The starting design was a 66-residue, three-helix minibinder against a VCBS repeat-containing protein from Aliiroseovarius, and it could not be placed on that target with any certainty. None of the binders described here was made or assayed, and all structures and binding effects are computed.

Target sequence, possibly a single domain: MSRFQIVKPVLSASLIGGIASALVMGSAGLSQEGTGQGYGANRSAAFAPALAAYEAELAQDCAAFEKGELHIAPGGLQSVADFNGDGITDPVLDTGVYSCSSMASFNRGTGGRVITVFVSDQTAEQGYQRFEFLGEGKVIVSLGDRAILLLAQHGSGCGRSGAEICFGAYSWSEGAFISLGGEVTPVR

Starting binder: MKSFKERVEDLREALKKYEENPTEETKEDLLYAAIQVAFYYLMFEDEISKEDLEDANEVFKKLKNL

In silico complex, binder last:
């Protein structure tokens, strides 16, 4: 299985689908975890530089087009999983919370918007390695020491036509995310 | 088609089987059942009652502590 990795598109003017605020409601769902006071406090501080660097890149991209201003809505960050099992939470960021005043479509592609997973890696410059997915919604399932990223994806993300919606399940294996079969078939 | 409640009950049953006999097979069955609940949630969140969602989240909290 090849690792799915998307270089951030600077701008895509194609399909600005109604990225629904329903995806924001998904962050209140089954595996949601806010910043924990006890266990997560030091790890939240460790993540702040990586998030700041990421947001600076987005702000720079936005400003490069007609002096755009980056706006950030609440609720895009989930710190609920430890994908690589190192005891450090691996934040998942729904970049749909970012918008750019000068662009109608920002940080989006034909397959949806960017979902960025920051996997802890003490050898990385900011302590986290980035993995980017295109999707229209996310849920994280945790079972003991295993975590699965479940994405609602445009059909092209699972080998179907773009008009079909599908779902992907991804887990960490040997330094990367792998697909667990390309789709988790909906129960009829 | 299985409802959200029915999927949560399947998940509870899979959890019980795993707790009684923790093998890779029962763990995989448990994970599959959890994914089916989460998949329904991802598709139909607006159609799930607050009570049913709270019931599901209670089970998911137990799963995190395994």
């Amino acid at each position: 299985m090849s690792r799915f990795q998307i270089v951030k598109p600077v701008l895509s003017a194609s399909l600005i689908g109604g990225i629904a605020s329903a995806l924001v409601m998904g962050s209140a769902g089954l595996s949601q975890e806010g910043t924990g006071q006890g266990y997560g406090a030091n790890r939240s501080a460790a993540f702040a530089p990586a998030l700041a660097a990421y947001e600076a890149e987005l702000a720079q991209d936005c400003a490069a087009f007609e002096k755009g201003e980056l706006h950030i809505a609440p609720g895009g960050l989930q710190s609920v999983a430890d994908f690589n099992g190192d005891g450090i939470t691996d934040p998942v960021l729904d970049t749909g919370v970012y918008s750019c005043s000068s662009m109608a479509s920002f940080n989006r592609g034909t397959g949806g918007r960017v979902i960025t997973v920051f996997v802890s890696d003490q050898t990385a410059e900011q302590g986290y390695q980035r993995f980017e997915f295109l999707g229209e919604g996310k849920v994280i399932v945790s079972l003991g020491d295993r975590a699965i990223l479940l994405l609602a994806q445009h059909g092209s993300g699972c080998g179907r036509s773009g008009a079909e919606i599908c779902f992907g399940a991804y887990s960490w294996s040997e330094g990367a995310f792998i697909s667990l079969g390309g789709e988790v078939t909906p129960v009829r | 088609m299985k409802s959200f409640k029915e999927r949560v009950e399947d998940l509870r049953e899979a959890l019980k089987k795993y707790e009684e006999n923790p093998t890779e097979e029962t763990k995989e069955d448990l994970l599959y059942a959890a994914i089916q609940v989460a998949f329904y949630y991802l598709m139909f969140e607006d159609e799930i009652s607050k009570e049913d969602l709270e019931d599901a989240n209670e089970v998911f909290k137990k799963l995190k502590n395994l």

Each variant was built on and compared with the incumbent, the best design up to that point, and its substitutions were kept only if it scored higher. All substitutions were in the binder, and residues of the target are labelled as such.

## Variant 1

R7I+L30R scored below the starting design. It removed a positive charge from helix 1 and placed one on helix 2. Neither design had a well-defined position on the target, so contacts offered no explanation.

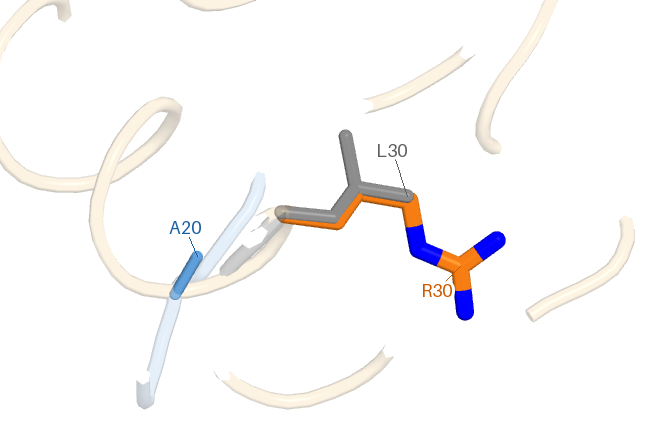
L30R is shown near target A20, with the earlier binder laid onto the new pose, the old side chain in gray, the new one in orange and target residues in blue. These views use one predicted model apiece and draw its polar contacts as dashes; a bond that most other predictions lack is treated as absent in the text.

## Variant 2

K27Y+E28D+A34L had a large positive predicted effect and became the incumbent. The binder now docked, with Y27 against target L143 and L34 against target V141, while D28 made no lasting contact. An aromatic ring and a longer aliphatic side chain on helix 2 plausibly suited this nonpolar strand better than lysine and alanine had, although the individual contributions were not separated.

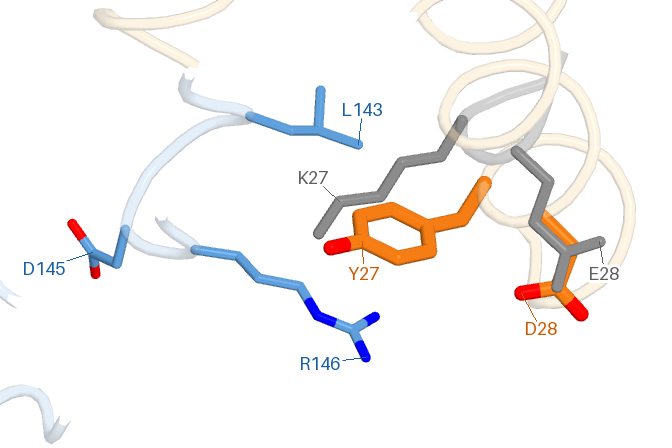
K27Y and E28D are shown with target L143, D145 and R146.

## Variant 3

Predicted binding was greatly reduced by Y41I+F60V+K64Q. In the incumbent, Y41 on helix 2 lay against target V139, while F60 and K64 on helix 3 met target V141 and S142. The variant had no reliable placement, perhaps because two smaller, branched side chains could not cover the valines as the rings had.

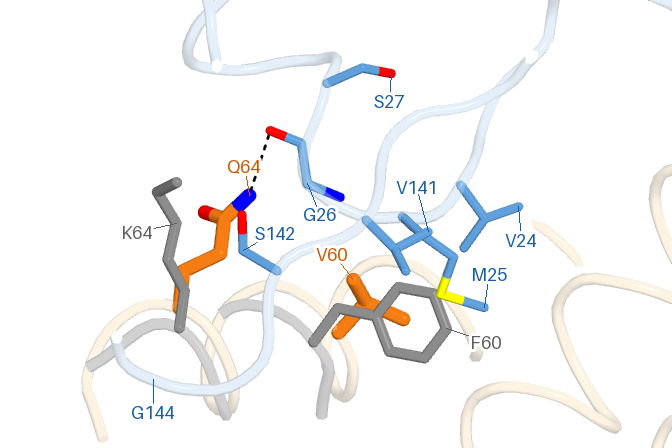
K64Q and F60V are shown with target V24 to S27, V141, S142 and G144.

## Variant 4

F4L+Y27W+Y41H scored far below the incumbent. Position 4 on helix 1 stayed clear of the target, and W27 retained the contact with target L143, but H41 met target L23 instead of V139. As the binder shifted, L34 reached target L143 and A38 left target L150. The smaller, more polar histidine may have anchored helix 2 poorly, though it was not tried alone.

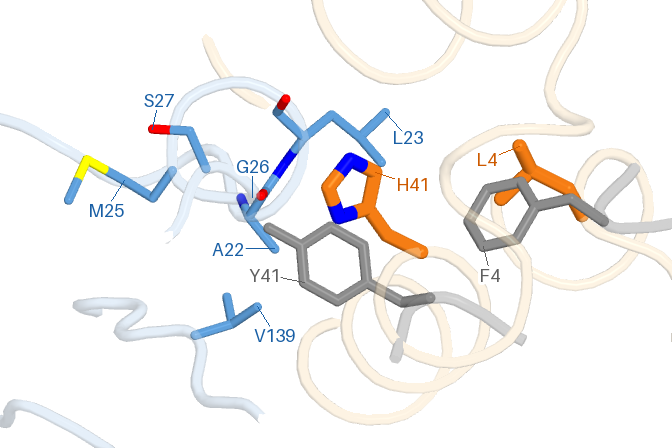
Y41H and F4L are shown with target A22, L23, M25 to S27 and V139.

## Variant 5

The predicted effect of N57L was negative. N57 on helix 3 had no persistent contact, and leucine only grazed L30 in a target loop. A nonpolar side chain here probably buried too little surface to repay the loss of a polar one.

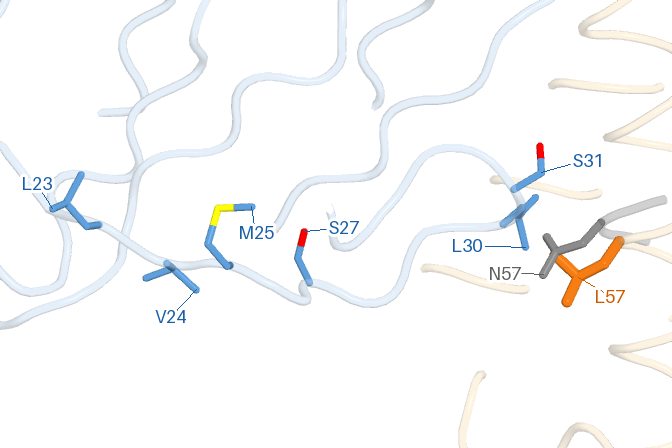
N57L is shown with target L23 to M25, S27, L30 and S31.

## Variant 6

L42Y+N57D+K64N sharply reduced predicted binding, and the docking became uncertain. L42 on helix 2 had nestled among target K138, V139, L150, L151 and F167, a site that may have been too confined for tyrosine and its hydroxyl. K64, previously against target S142, and the noncontacting N57 also changed, so the cause remained open.

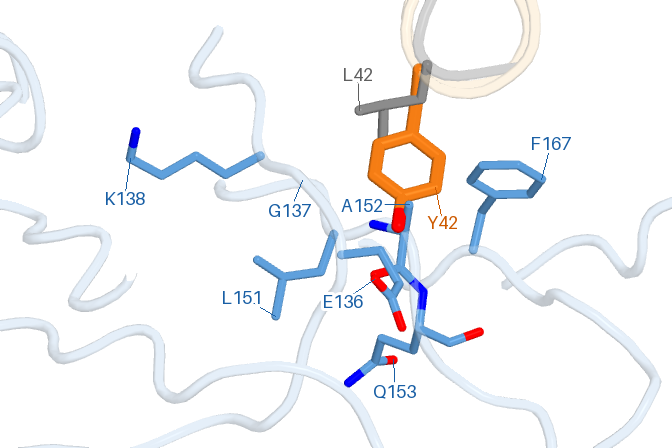
L42Y is shown with target E136 to K138, L151 to Q153 and F167, with the variant laid onto the earlier pose.

## Variant 7

With L63V, predicted binding was improved, and the substitution was carried forward. Like leucine, V63 on helix 3 rested on target L143 and formed a backbone-to-backbone hydrogen bond with target G144. The gains came on helix 2, where L31 reached target L180, L34 reached target L143 and A38 reached target V141. The shorter side chain may have let that helix settle closer to the strands.

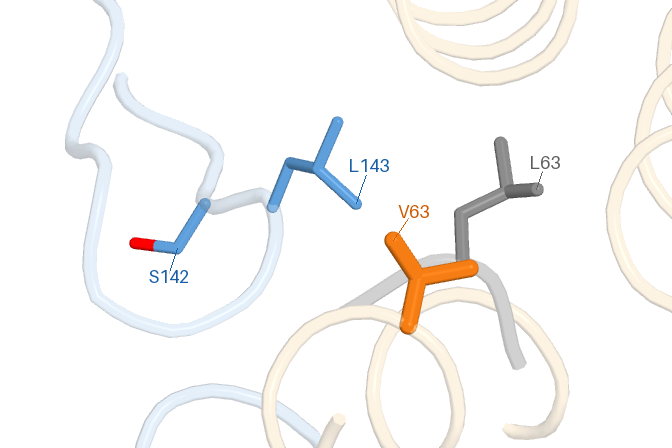
L63V is shown with target S142 and L143.

## Variant 8

M1K+Y27F had a strongly negative predicted effect and left no dependable binding position. M1, at the binder's N terminus, had not engaged the target, whereas Y27 had covered target L143. Phenylalanine lacks only the hydroxyl, for which no hydrogen bond had been identified, so the contacts did not explain so large a loss.

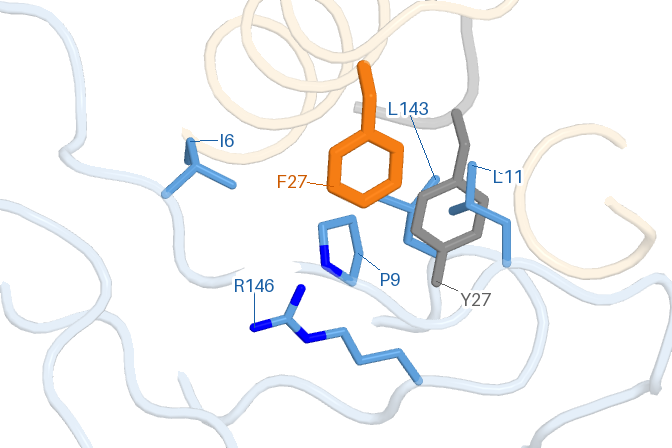
Y27F is shown with target I6, P9, L11, L143 and R146.

## Variant 9

Y32L+F60W+K64I fell far below the incumbent. Y32 on helix 2 had contacted target R3 and F4, and F60 and K64 had met target V141 and S142. A lost ring at 32, a larger ring at 60 or a lost charge at 64 could each have contributed to the now uncertain docking.

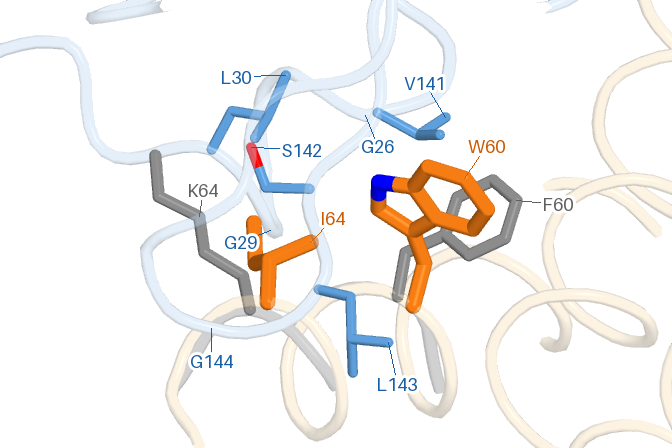
F60W and K64I are shown with target G26, G29, L30 and V141 to G144, with the variant laid onto the earlier pose.

## Variant 10

For Y27F+L31F+L53R, predicted binding was much reduced, and the binder could not be reliably positioned. L31 had fitted among target F4, L143, I148 and L180, where a rigid ring may have been hard to accommodate. L53 on helix 3 had not engaged the target. Y27F, at the contact with target L143, was shared with variant 8, which cast suspicion on it without isolating it.

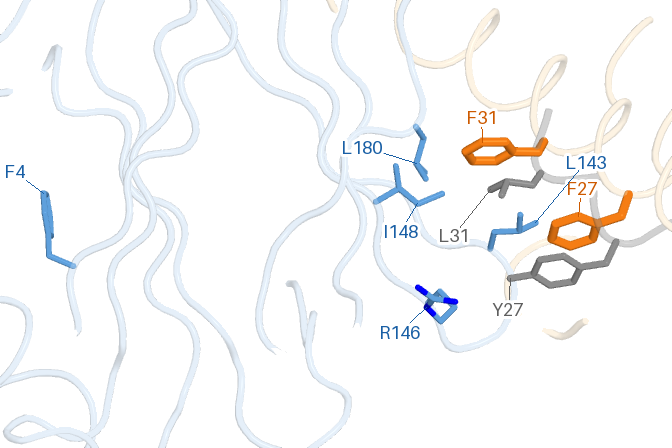
L31F and Y27F are shown with target F4, L143, R146, I148 and L180.

## Variant 11

N57I+K64Q scored below the incumbent. N57 had brushed target G26, A28 and G29, and I57 made similarly faint contact with target A28, G29 and L30. Q64 only skimmed target S142 and G144, whereas K64 had rested on the serine, and F60 lost target V141. Helix 3 thus appeared more loosely seated, and a nonpolar residue at 57 again found little to grip.

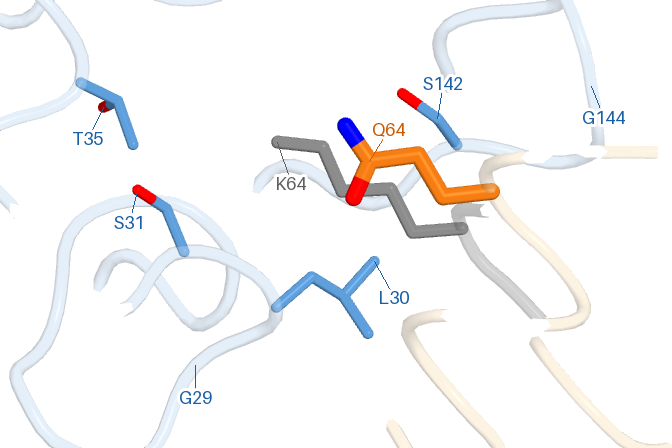
K64Q is shown with target G29 to S31, T35, S142 and G144.

## Variant 12

The predicted effect of F39L+M43T+V63N was large and negative, and the defined pose was lost. F39 on helix 2 had spanned target L150, F167, G168, A169, G182 and E183, M43 had met target F167 and T185, and V63 had rested on target L143. All three replacements offered less nonpolar surface, which probably mattered on this largely hydrophobic face.

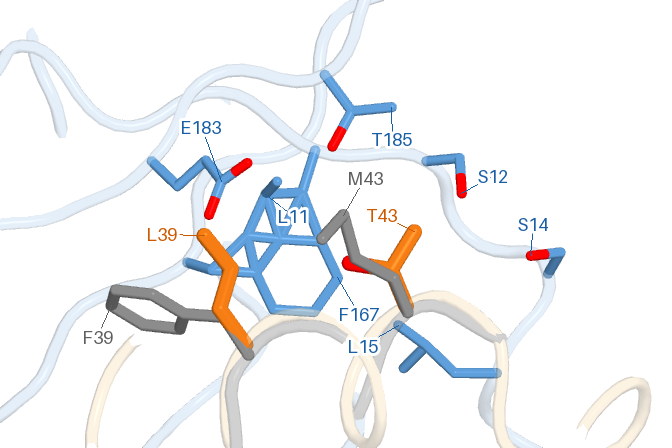
F39L and M43T are shown with target L11, S12, S14, L15, F167, E183 and T185, with the variant laid onto the earlier pose.

## Variant 13

A38I+F39I+E45L scored far below the incumbent and did not dock convincingly. A38 had sat against target V141 and L150, where isoleucine may have wedged helix 2 away from the strands. The broad contact made by the F39 ring was probably also hard for isoleucine to reproduce. E45, further along the helix, had made no regular contact.

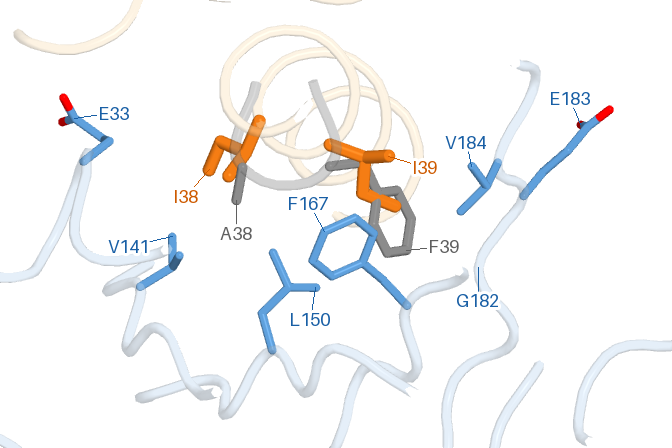
F39I and A38I are shown with target E33, V141, L150, F167 and G182 to V184.

## Variant 14

Predicted binding dropped steeply with L34Y+F60K+K64R, and no clear pose remained. L34 had bridged target V141 and L143, F60 had also met target V141, and K64 had met target S142. Bringing a hydroxyl and a charge toward the same nonpolar valine was a plausible cause, though the arginine could not be excluded.

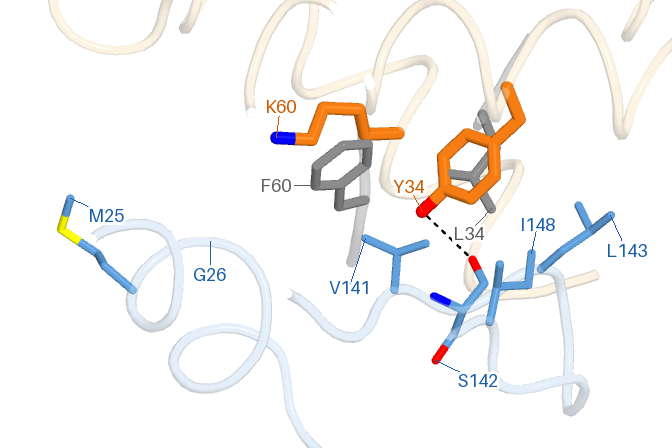
L34Y and F60K are shown with target M25, G26, V141 to L143 and I148.

## Variant 15

A38G+M43R scored above the incumbent and replaced it. G38 only grazed target V139 and L150, whereas alanine had pressed against target V141 and L150. R43 kept methionine's contact with target F167 but not with T185. Elsewhere, I35 gained target L150, Y41 formed a hydrogen bond to the backbone of target G26, and Y32 left target F4. Removing the methyl group may have let helix 2 reseat, while arginine's long side chain could still lie along the aromatic ring. Neither substitution was examined alone.

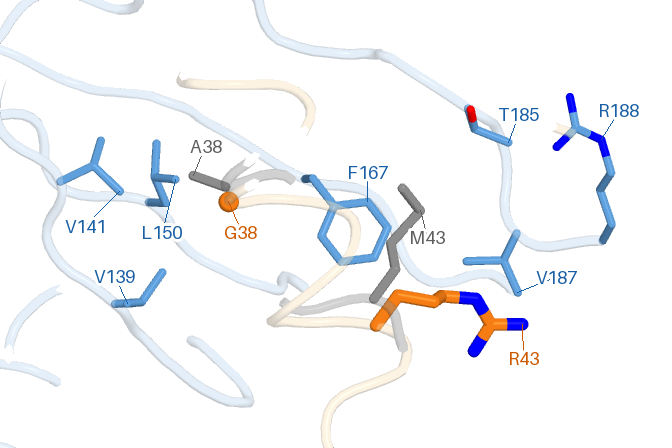
M43R and A38G are shown with target V139, V141, L150, F167, T185, V187 and R188.

## Variant 16

L42F alone greatly reduced predicted binding. Phenylalanine contacted the same target residues as leucine, namely G137 to V139, L150 to A152 and F167, but I35 lost target L150 and Y41 lost target V139. The larger ring apparently propped its neighbours away from the surface, a reading that also fitted the tyrosine in variant 6.

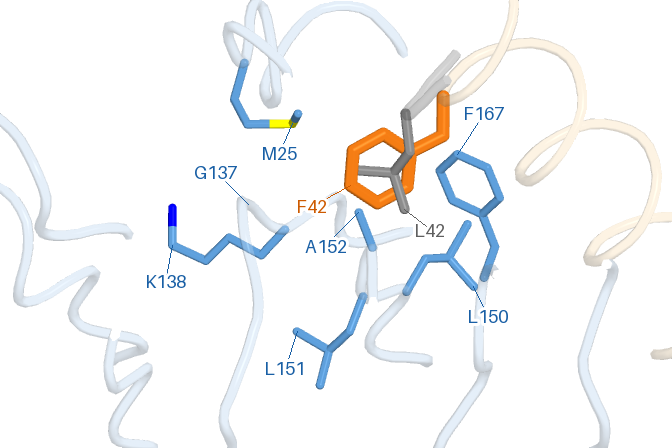
L42F is shown with target M25, G137, K138, L150 to A152 and F167.

## Variant 17

Q36K+F39L had a negative predicted effect. Position 36 on helix 2 exchanged its contact with target V184 for a salt bridge with target E183. L39 kept target L150, F167 and G182 and gained E183, but no longer reached G168 or A169. The binder moved, separating I35 from target L150 and breaking the hydrogen bond from Y41 to target G26. The new charge pair apparently did not compensate for the poorer seating.

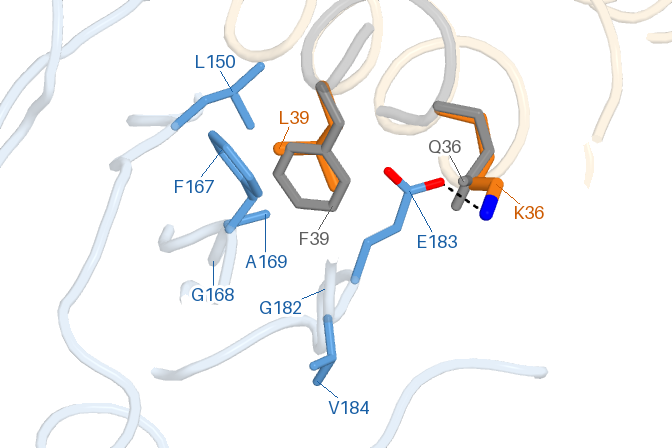
F39L and Q36K are shown with target L150, F167 to A169 and G182 to V184.

## The final design and the target's preferences

The best design was variant 15, which carried K27Y+E28D+A34L+A38G+M43R+L63V. It scored far above the starting design, and its interface was predicted with confidence.

Final binder: MKSFKERVEDLREALKKYEENPTEETYDDLLYALIQVGFYYLRFEDEISKEDLEDANEVFKKVKNL

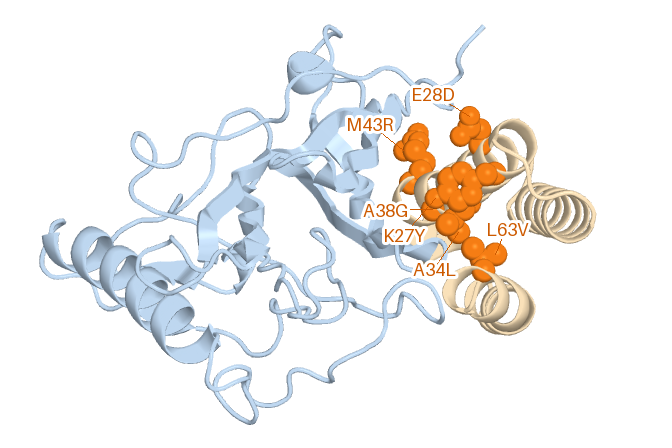
The final complex is shown with the target in pale blue, the binder in pale orange and the side chains that differ from the start as orange spheres.

The predictions favored a mostly nonpolar face of helix 2 laid across the target's strands. At one end, binder Y27, L30, L31 and L34 surrounded target L143, with L31 also reaching target I148 and L34 reaching target V141. In the middle, I35 covered target L150, A169 and L180, Q36 met target V184, and the F39 ring spread over target L150, F167 to A169 and G182. At the other end, L42 filled the site between target V139, L150 and F167, and R43 lay against that same phenylalanine. Y41 supplied both a ring against target V139 and a hydrogen bond to the backbone of target G26. Helix 3 added F60 against target L30, K64 against target S142, and V63 against target L143, with a backbone hydrogen bond to target G144.

Single substitutions gave the clearest guidance, favoring leucine over phenylalanine at 42, valine over leucine at 63, and asparagine over leucine at the peripheral position 57. Combined substitutions suggested, less firmly, keeping tyrosine at 27 and 41, phenylalanine at 39 and 60, leucine at 31 and 34, lysine at 64, and a very small residue at 38. The predictions argued against extra bulk where helix 2 lay close to the strands, polar groups aimed at target V141 or L143, and a salt bridge gained at the expense of nonpolar packing.